The target is the U6 snRNA-associated Sm-like protein LSm3: MADDADQQQTTNTVEEPLDLIRLSLDERIYVKMRNDRELRGRLHAYDQHLNMILGDVEETVTTIEIDEETYEEIYKSTKRNIPMLFVRGDGVVLVAPPLRVG

The starting design is a helical minibinder of 67 residues: SELEAAERVFDENISILKELAKKSPKFRKEILDTIAYYREAADGASAKYLKNITAFLYFMVYKFANQ

Structure prediction before any mutation:
Amino acid sequence: MADDADQQQTTNTVEEPLDLIRLSLDERIYVKMRNDRELRGRLHAYDQHLNMILGDVEETVTTIEIDEETYEEIYKSTKRNIPMLFVRGDGVVLVAPPLRVG
Amino acid sequence: SELEAAERVFDENISILKELAKKSPKFRKEILDTIAYYREAADGASAKYLKNITAFLYFMVYKFANQ
Repeated sequence: MADDADQQQTTNTVEEPLDLIRLSLDERIYVKMRNDRELRGRLHAYDQHLNMILGDVEETVTTIEIDEETYEEIYKSTKRNIPMLFVRGDGVVLVAPPLRVG
Repeated sequence: SELEAAERVFDENISILKELAKKSPKFRKEILDTIAYYREAADGASAKYLKNITAFLYFMVYKFANQ
């Protein structure tokens, strides 16, 4: 029943990073954007420039506000859910699998 | 072993990112934050998961090297 060769999904040698990212299609991934915008969503599509279509996205936007009384920096995060989102690759800082530990 | 080989490839690419951070003051913080994320993701990873992480790491090395 169990066939380790099939489960390893051994194929011809994959020399290009984009071919390996194909294994993350329909998997959740983490995307960090240049504007302190973080995305966690299912990878529907991508191209060589990291233009991506993400599904079931959780977006976290972090802003810095100055407390007018203490002049200390306050970090505030806003989360929202986006069913489908197009991501421009030129704004991407990091693409990775999500962390396994919450 | 397969895990040891995957770890070696991962570490090599992290080292490249560290060198890029030294050479690129403009992007240094972004690169260091990226390294920190990948190291946390790789901690305790199976060989398969580490190879998946390294696929993204290869691409990020290329991206930062060409900025």

The site on the target combines a helix, bearing Pro17, Leu18, Leu20, Ile21 and Ser24, with strands that include the hydrophobic run from Val93 to Ala96. Target Lys32 and Arg34 add positive charge, and a loop continues from Pro97 to Arg100.

All structures and binding effects here are computed rather than measured, and they may be mistaken. Each step compares one swap in the binder with the baseline, the best design so far.

## Step 1: Valine at 56

Valine in place of Phe56, in the binder's third helix, is a predicted setback for binding. The swap trades a broad aromatic ring for a small branched group, but neither version is placed reliably on the target, so contacts cannot explain the result. Phe56 stays.

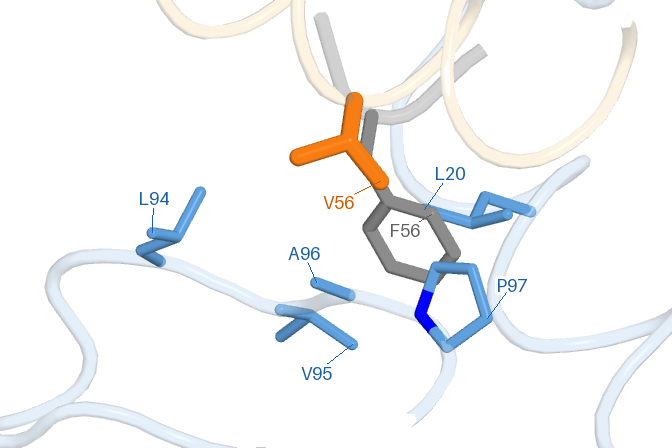
Valine (orange) in place of Phe56 (gray), with the old binder laid onto the new pose and target Leu20 and Leu94 to Pro97 in blue. Throughout, dashed lines are the polar contacts of just the one model drawn; the description keeps to bonds found in a majority of the models.

## Step 2: Aspartate at 30

Set against the baseline, the variant with aspartate in place of Glu30 has superior predicted binding. The binder now takes a well-defined position, in which Asp30, on its second helix, forms a salt bridge with target Arg34 and rests against target Val93. Both side chains are acidic, so the shorter reach of aspartate may be what suits this spot. This variant becomes the baseline.

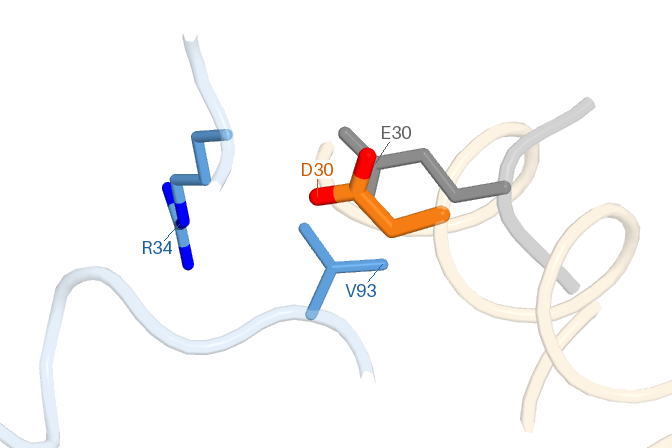
Aspartate in place of Glu30, with target Arg34 and Val93.

## Step 3: Isoleucine at 30

Modelling puts isoleucine in place of Asp30 far below the baseline. Aspartate meets target Arg34 and Val93, whereas the variant has no dependable binding position. Isoleucine cannot pair with arginine, and its branching close to the backbone may also fit poorly. Asp30 stays.

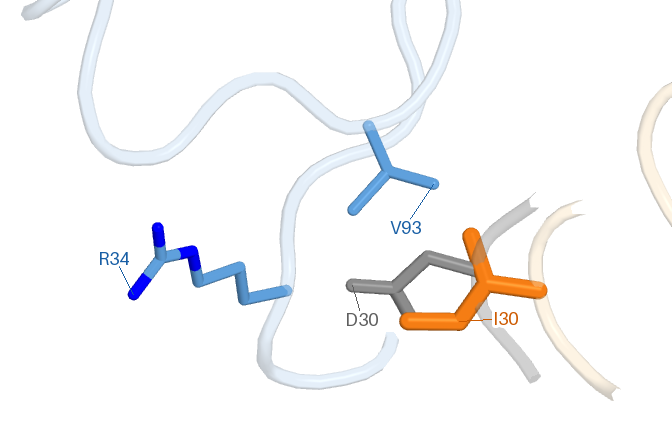
Isoleucine in place of Asp30, with target Arg34 and Val93.

## Step 4: Proline at 40

Introduced into the second helix, proline in place of Glu40 is a large setback for predicted binding. Glu40 lies against target Leu99, but with proline the docking becomes uncertain. Proline lacks the backbone hydrogen that helical bonding needs, so it probably distorts the helix. The swap is dropped.

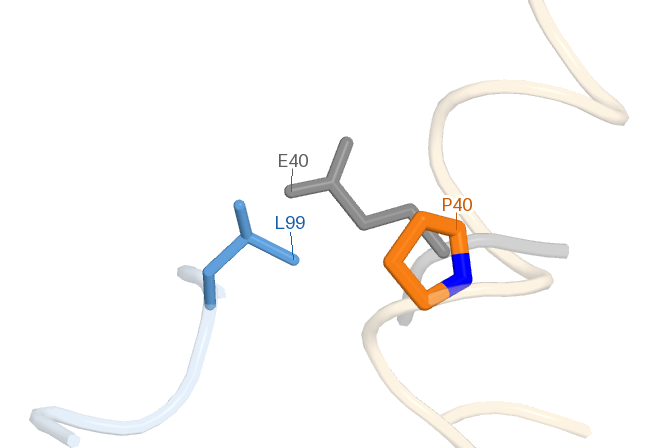
Proline in place of Glu40, with target Leu99.

## Step 5: Valine at 30

With valine in place of Asp30, computed binding is far inferior to the baseline's. The arrangement that brings aspartate to target Arg34 and Val93 gives way to no clear alternative. Valine is smaller than isoleucine yet fares similarly, which points to lost charge or branching more than bulk. Asp30 remains.

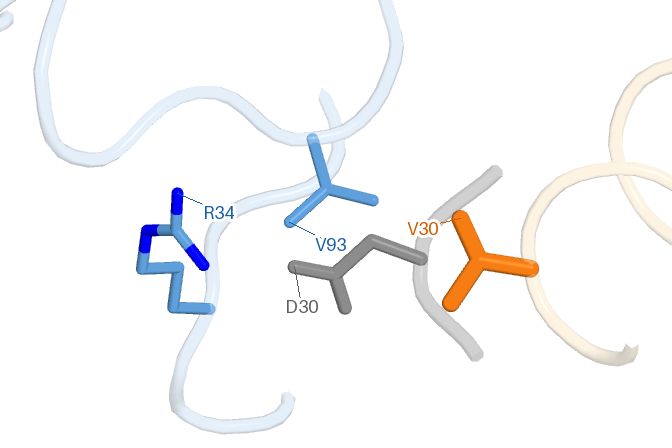
Valine in place of Asp30, with target Arg34 and Val93.

## Step 6: Tryptophan at 49

The prediction places tryptophan in place of Tyr49 level with the baseline. From the third helix, tyrosine touches target Pro97 and Arg100 and hydrogen-bonds to the backbone of target Pro98. Tryptophan keeps only the Pro97 contact. Binder Tyr38 also leaves target Leu94, and binder Asp43 loses its backbone hydrogen bond to target Arg100. The contacts do not show why these losses are tolerated. Tyr49 is retained.

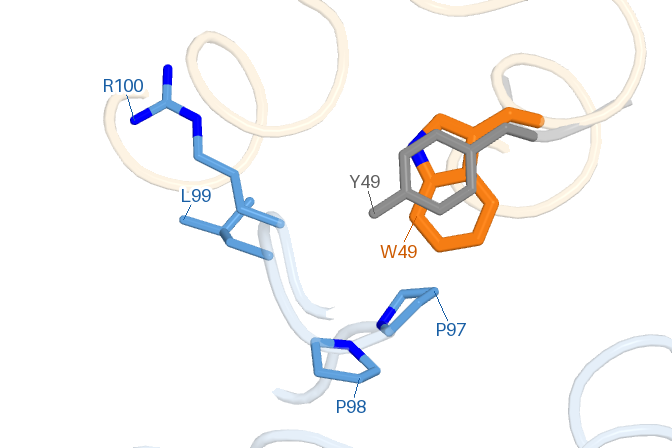
Tryptophan in place of Tyr49, with target Pro97, Pro98, Leu99 and Arg100.

## Step 7: Leucine at 40

Leucine in place of Glu40 is a neutral change for predicted binding. Either side chain leans on target Leu99, suggesting that this contact uses the carbon portion of glutamate and has little need of its charge. The baseline is unchanged.

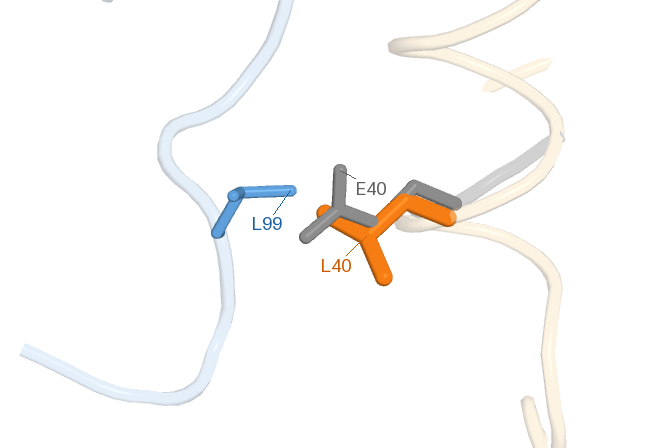
Leucine in place of Glu40, with target Leu99.

## Step 8: Leucine at 55

The variant with leucine in place of Ala55 is indistinguishable from the baseline in modelled binding. Both residues reach target Leu20 from the third helix. Binder Tyr58 gains contact with that same leucine, while binder Tyr38 and Tyr49 part from target Leu94 and Pro97, respectively. The gain and losses may cancel, and Ala55 stays.

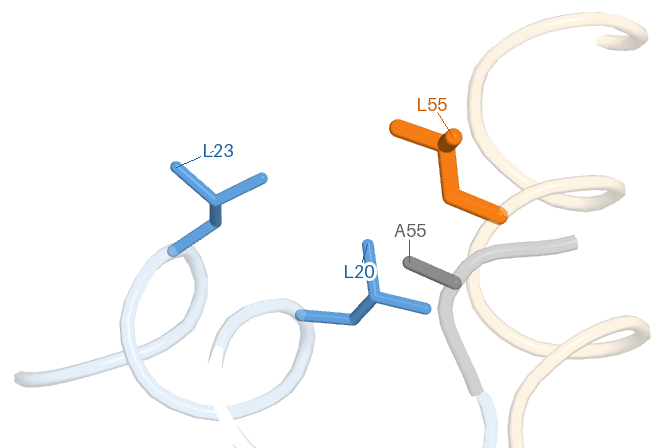
Leucine in place of Ala55, with target Leu20 and Leu23.

## Step 9: Aspartate at 40

The calculation ranks aspartate in place of Glu40 below the baseline. The charge is preserved, but the binder no longer settles convincingly on the target. Aspartate is shorter and less favorable in a helix, so it may reach target Leu99 poorly or unsettle the backbone. Glu40 is kept.

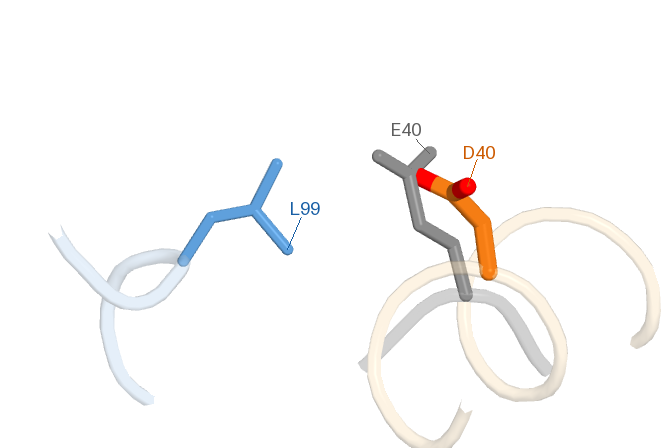
Aspartate in place of Glu40, with target Leu99.

## Step 10: Aspartate at 53

In the third helix, aspartate in place of Ile53 is expected to set binding back. Isoleucine sits against target Pro97, while the variant's placement is unresolved. A likely reason is the cost of pulling a charged group out of water to face a nonpolar ring. Ile53 stays.

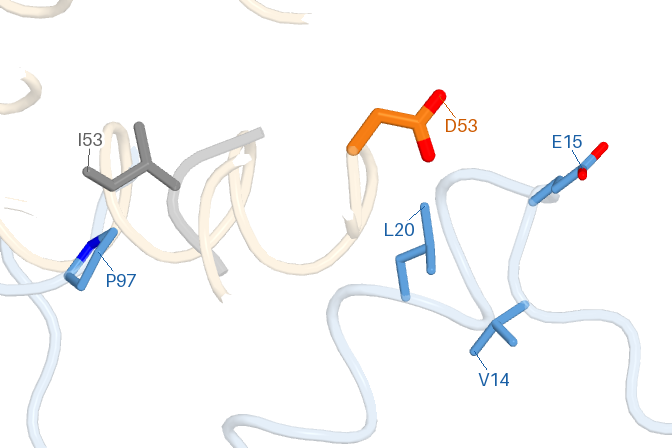
Aspartate in place of Ile53, with the variant laid onto the earlier design's pose beside target Val14, Glu15, Leu20 and Pro97.

## Step 11: Isoleucine at 58

Compared with the baseline, isoleucine in place of Tyr58 gives superior predicted binding. This third-helix position touches target Pro17 before and after, and binder Met60 gains a contact with target Val93. The more compact side chain may let the helix seat better. Ile58 joins Asp30 in the baseline.

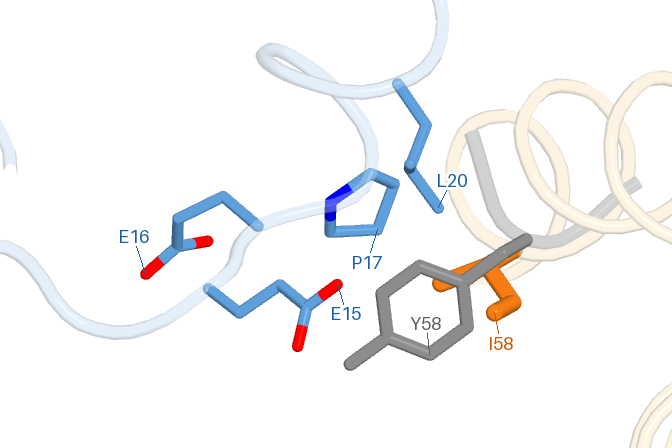
Isoleucine in place of Tyr58, with target Glu15, Glu16, Pro17 and Leu20.

## Step 12: Phenylalanine at 58

Phenylalanine in place of Ile58 falls below the baseline in the prediction. The ring meets target Leu20 instead of Pro17, and binder Met60 loses target Val93. Binder Lys63 gains target Leu50 but gives up target Val92 and a hydrogen bond to the backbone of target Gly89. Both tyrosine and phenylalanine trail isoleucine, suggesting that a ring is too bulky here. Ile58 remains.

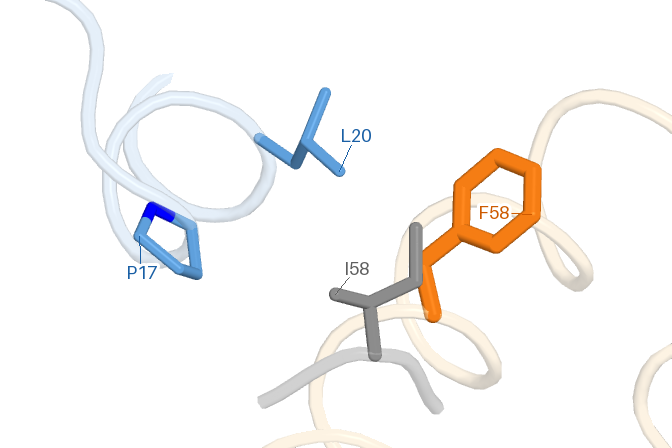
Phenylalanine in place of Ile58, with target Pro17 and Leu20.

## Step 13: Leucine at 56

Leucine in place of Phe56 is a setback for computed binding. Phenylalanine spans target Ile21, Ser24, Val95, Ala96 and Pro97, whereas leucine misses Ser24 and Val95. Around it, binder Ile58 shifts from target Pro17 to Leu20, binder Met60 shifts from target Val93 to Val95, and binder Tyr38 gains target Pro97. The ring appears to fill the space between target helix and strand better than leucine or valine, and it stays.

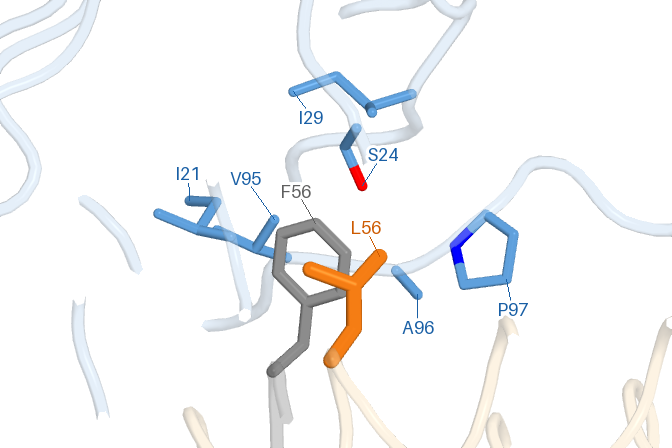
Leucine in place of Phe56, with target Ile21, Ser24, Ile29 and Val95 to Pro97.

## Step 14: Glutamate at 30

Set against the baseline, glutamate in place of Asp30 has inferior predicted binding. In this baseline's model, aspartate touches only target Val93, while glutamate makes that contact plus a salt bridge with target Arg34. The contacts therefore do not explain the preference, although it agrees with step 2. Asp30 is kept.

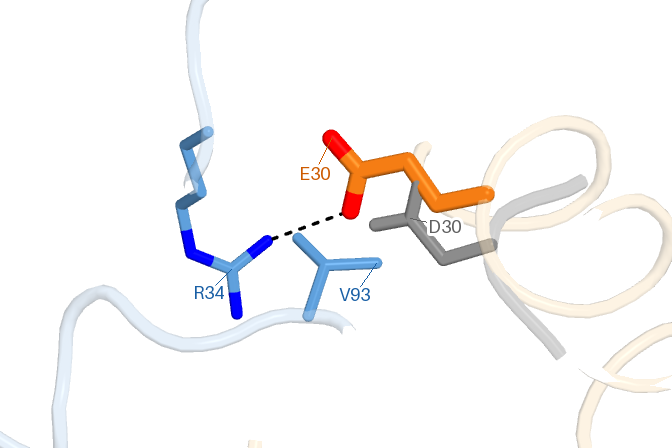
Glutamate in place of Asp30, with target Arg34 and Val93.

## Step 15: Phenylalanine at 38

Modelling puts phenylalanine in place of Tyr38 above the baseline. The ring, on the second helix, still covers target Leu94 and Ala96, but the hydrogen bond to the backbone of target Val95 is gone. That bond may not have repaid the cost of burying a hydroxyl.

Elsewhere, binder Lys63 moves its hydrogen bond from the backbone of target Gly89 to that of Val92, touches target Leu50 and nears the like-charged target Arg34. Binder Ile58 and Met60 lose target Pro17 and Val93, respectively. Phe38 is carried forward.

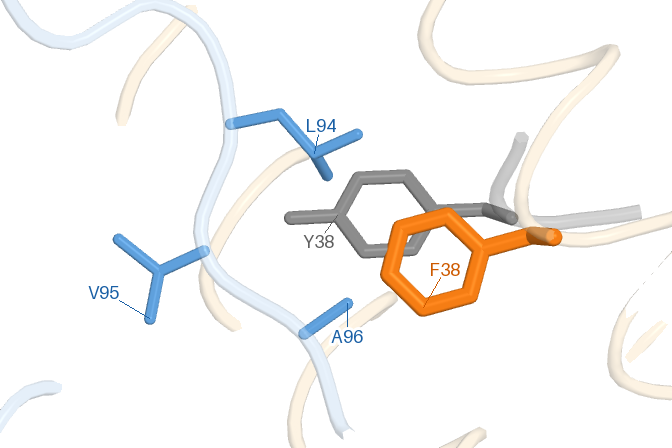
Phenylalanine in place of Tyr38, with target Leu94, Val95 and Ala96.

## Step 16: Valine at 53

Valine in place of Ile53 is predicted to be neutral for binding. The contact with target Pro97 survives, binder Tyr49 joins it there, and binder Phe56 picks up target Ser24 and Ile29. A slightly smaller nonpolar group seems sufficient, but Ile53 stays in the baseline.

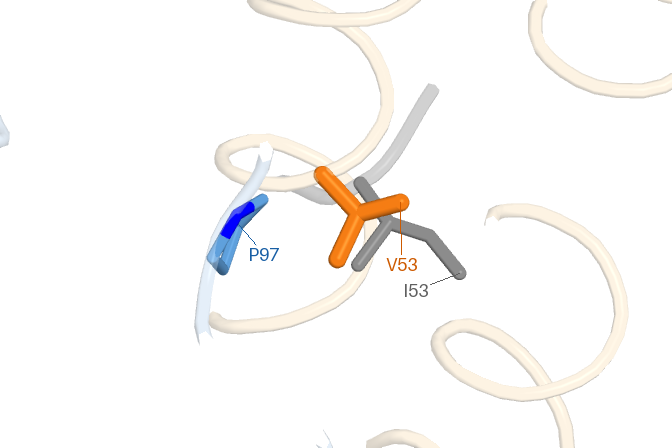
Valine in place of Ile53, with target Pro97.

## Step 17: Valine at 59

The variant with valine in place of Phe59 is superior to the baseline in modelled binding. Phenylalanine reaches from the third helix to target Pro17, Leu18, Ile21 and Leu50, while valine meets only Leu18. Binder Phe56 gains target Ser24 and Ile29, and binder Phe38 loses target Leu94. Less bulk may let the helix settle, though the same Phe56 contacts appear in step 16 without benefit. Val59 enters the baseline.

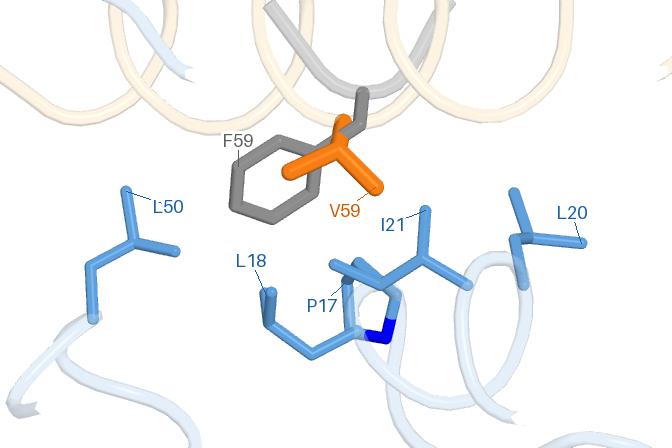
Valine in place of Phe59, with target Pro17, Leu18, Leu20, Ile21 and Leu50.

## Step 18: Phenylalanine at 63

The calculation ranks phenylalanine in place of Lys63 below the baseline. This third-helix swap removes a positive charge near target Arg34 and keeps the contact with target Leu50, but loses both the packing and the backbone hydrogen bond with target Val92. Those interactions apparently outweigh any repulsion, and Lys63 remains.

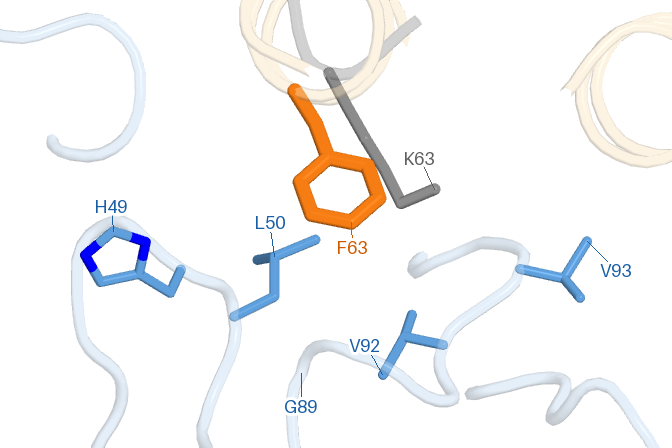
Phenylalanine in place of Lys63, with target His49, Leu50, Gly89, Val92 and Val93.

## Step 19: Lysine at 40

Introduced into this binder, lysine in place of Glu40 is a neutral change for predicted binding. The contact with target Leu99 persists despite the reversed charge, again suggesting that reach and helix compatibility matter most here. Glu40 stays.

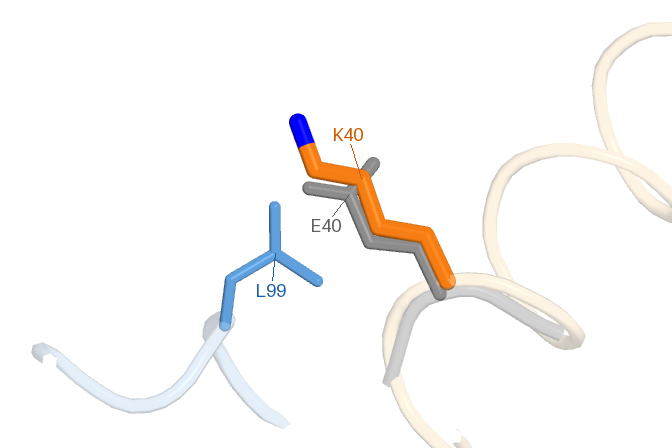
Lysine in place of Glu40, with target Leu99.

## The final design and what the target favors

The best design overall is the baseline from step 17: SELEAAERVFDENISILKELAKKSPKFRKDILDTIAYFREAADGASAKYLKNITAFLIVMVYKFANQ

It carries aspartate in place of Glu30, phenylalanine in place of Tyr38, isoleucine in place of Tyr58 and valine in place of Phe59. Its predicted binding is far better than the starting design's, and its interface is modelled with confidence.

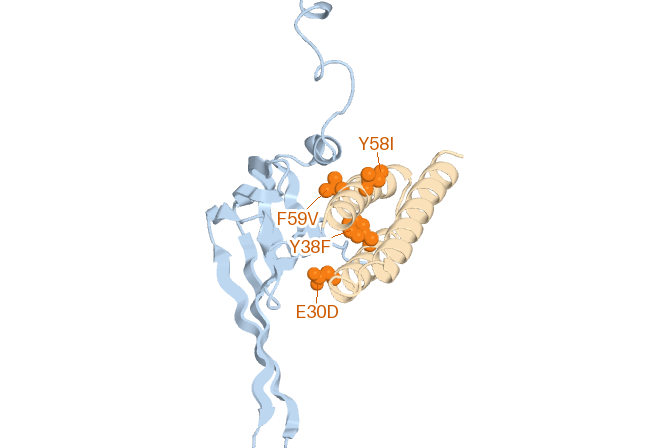
The whole final complex, with the target pale blue, the binder pale orange and the side chains that differ from the start as orange spheres.

The predictions favor a hydrophobic face built from the binder's second and third helices. At its center, position 56 does best with phenylalanine spanning the target's helix and strand, and position 38 prefers phenylalanine to tyrosine beside target Ala96. Compact isoleucine and valine are favored at 58 and 59, facing target Leu20 and Leu18, and either of those side chains serves at 53.

Around that center, the predictions favor aspartate at 30, beside target Arg34 and Val93, and lysine at 63, bonded to the backbone of target Val92. Position 40 accepts glutamate, leucine or lysine, 49 accepts tyrosine or tryptophan, and 55 accepts alanine or leucine. In the final model, binder Asp33 also pairs with target Lys32, and binder Tyr37 lies against target Tyr30, Leu94, Ala96 and Leu99 while hydrogen-bonding to the loop's backbone, though no swap tests either residue.

The predictions argue against branched hydrophobic residues or glutamate at 30, proline or aspartate at 40, aspartate at 53, smaller aliphatic side chains at 56, and aromatic rings at 58, 59 or 63.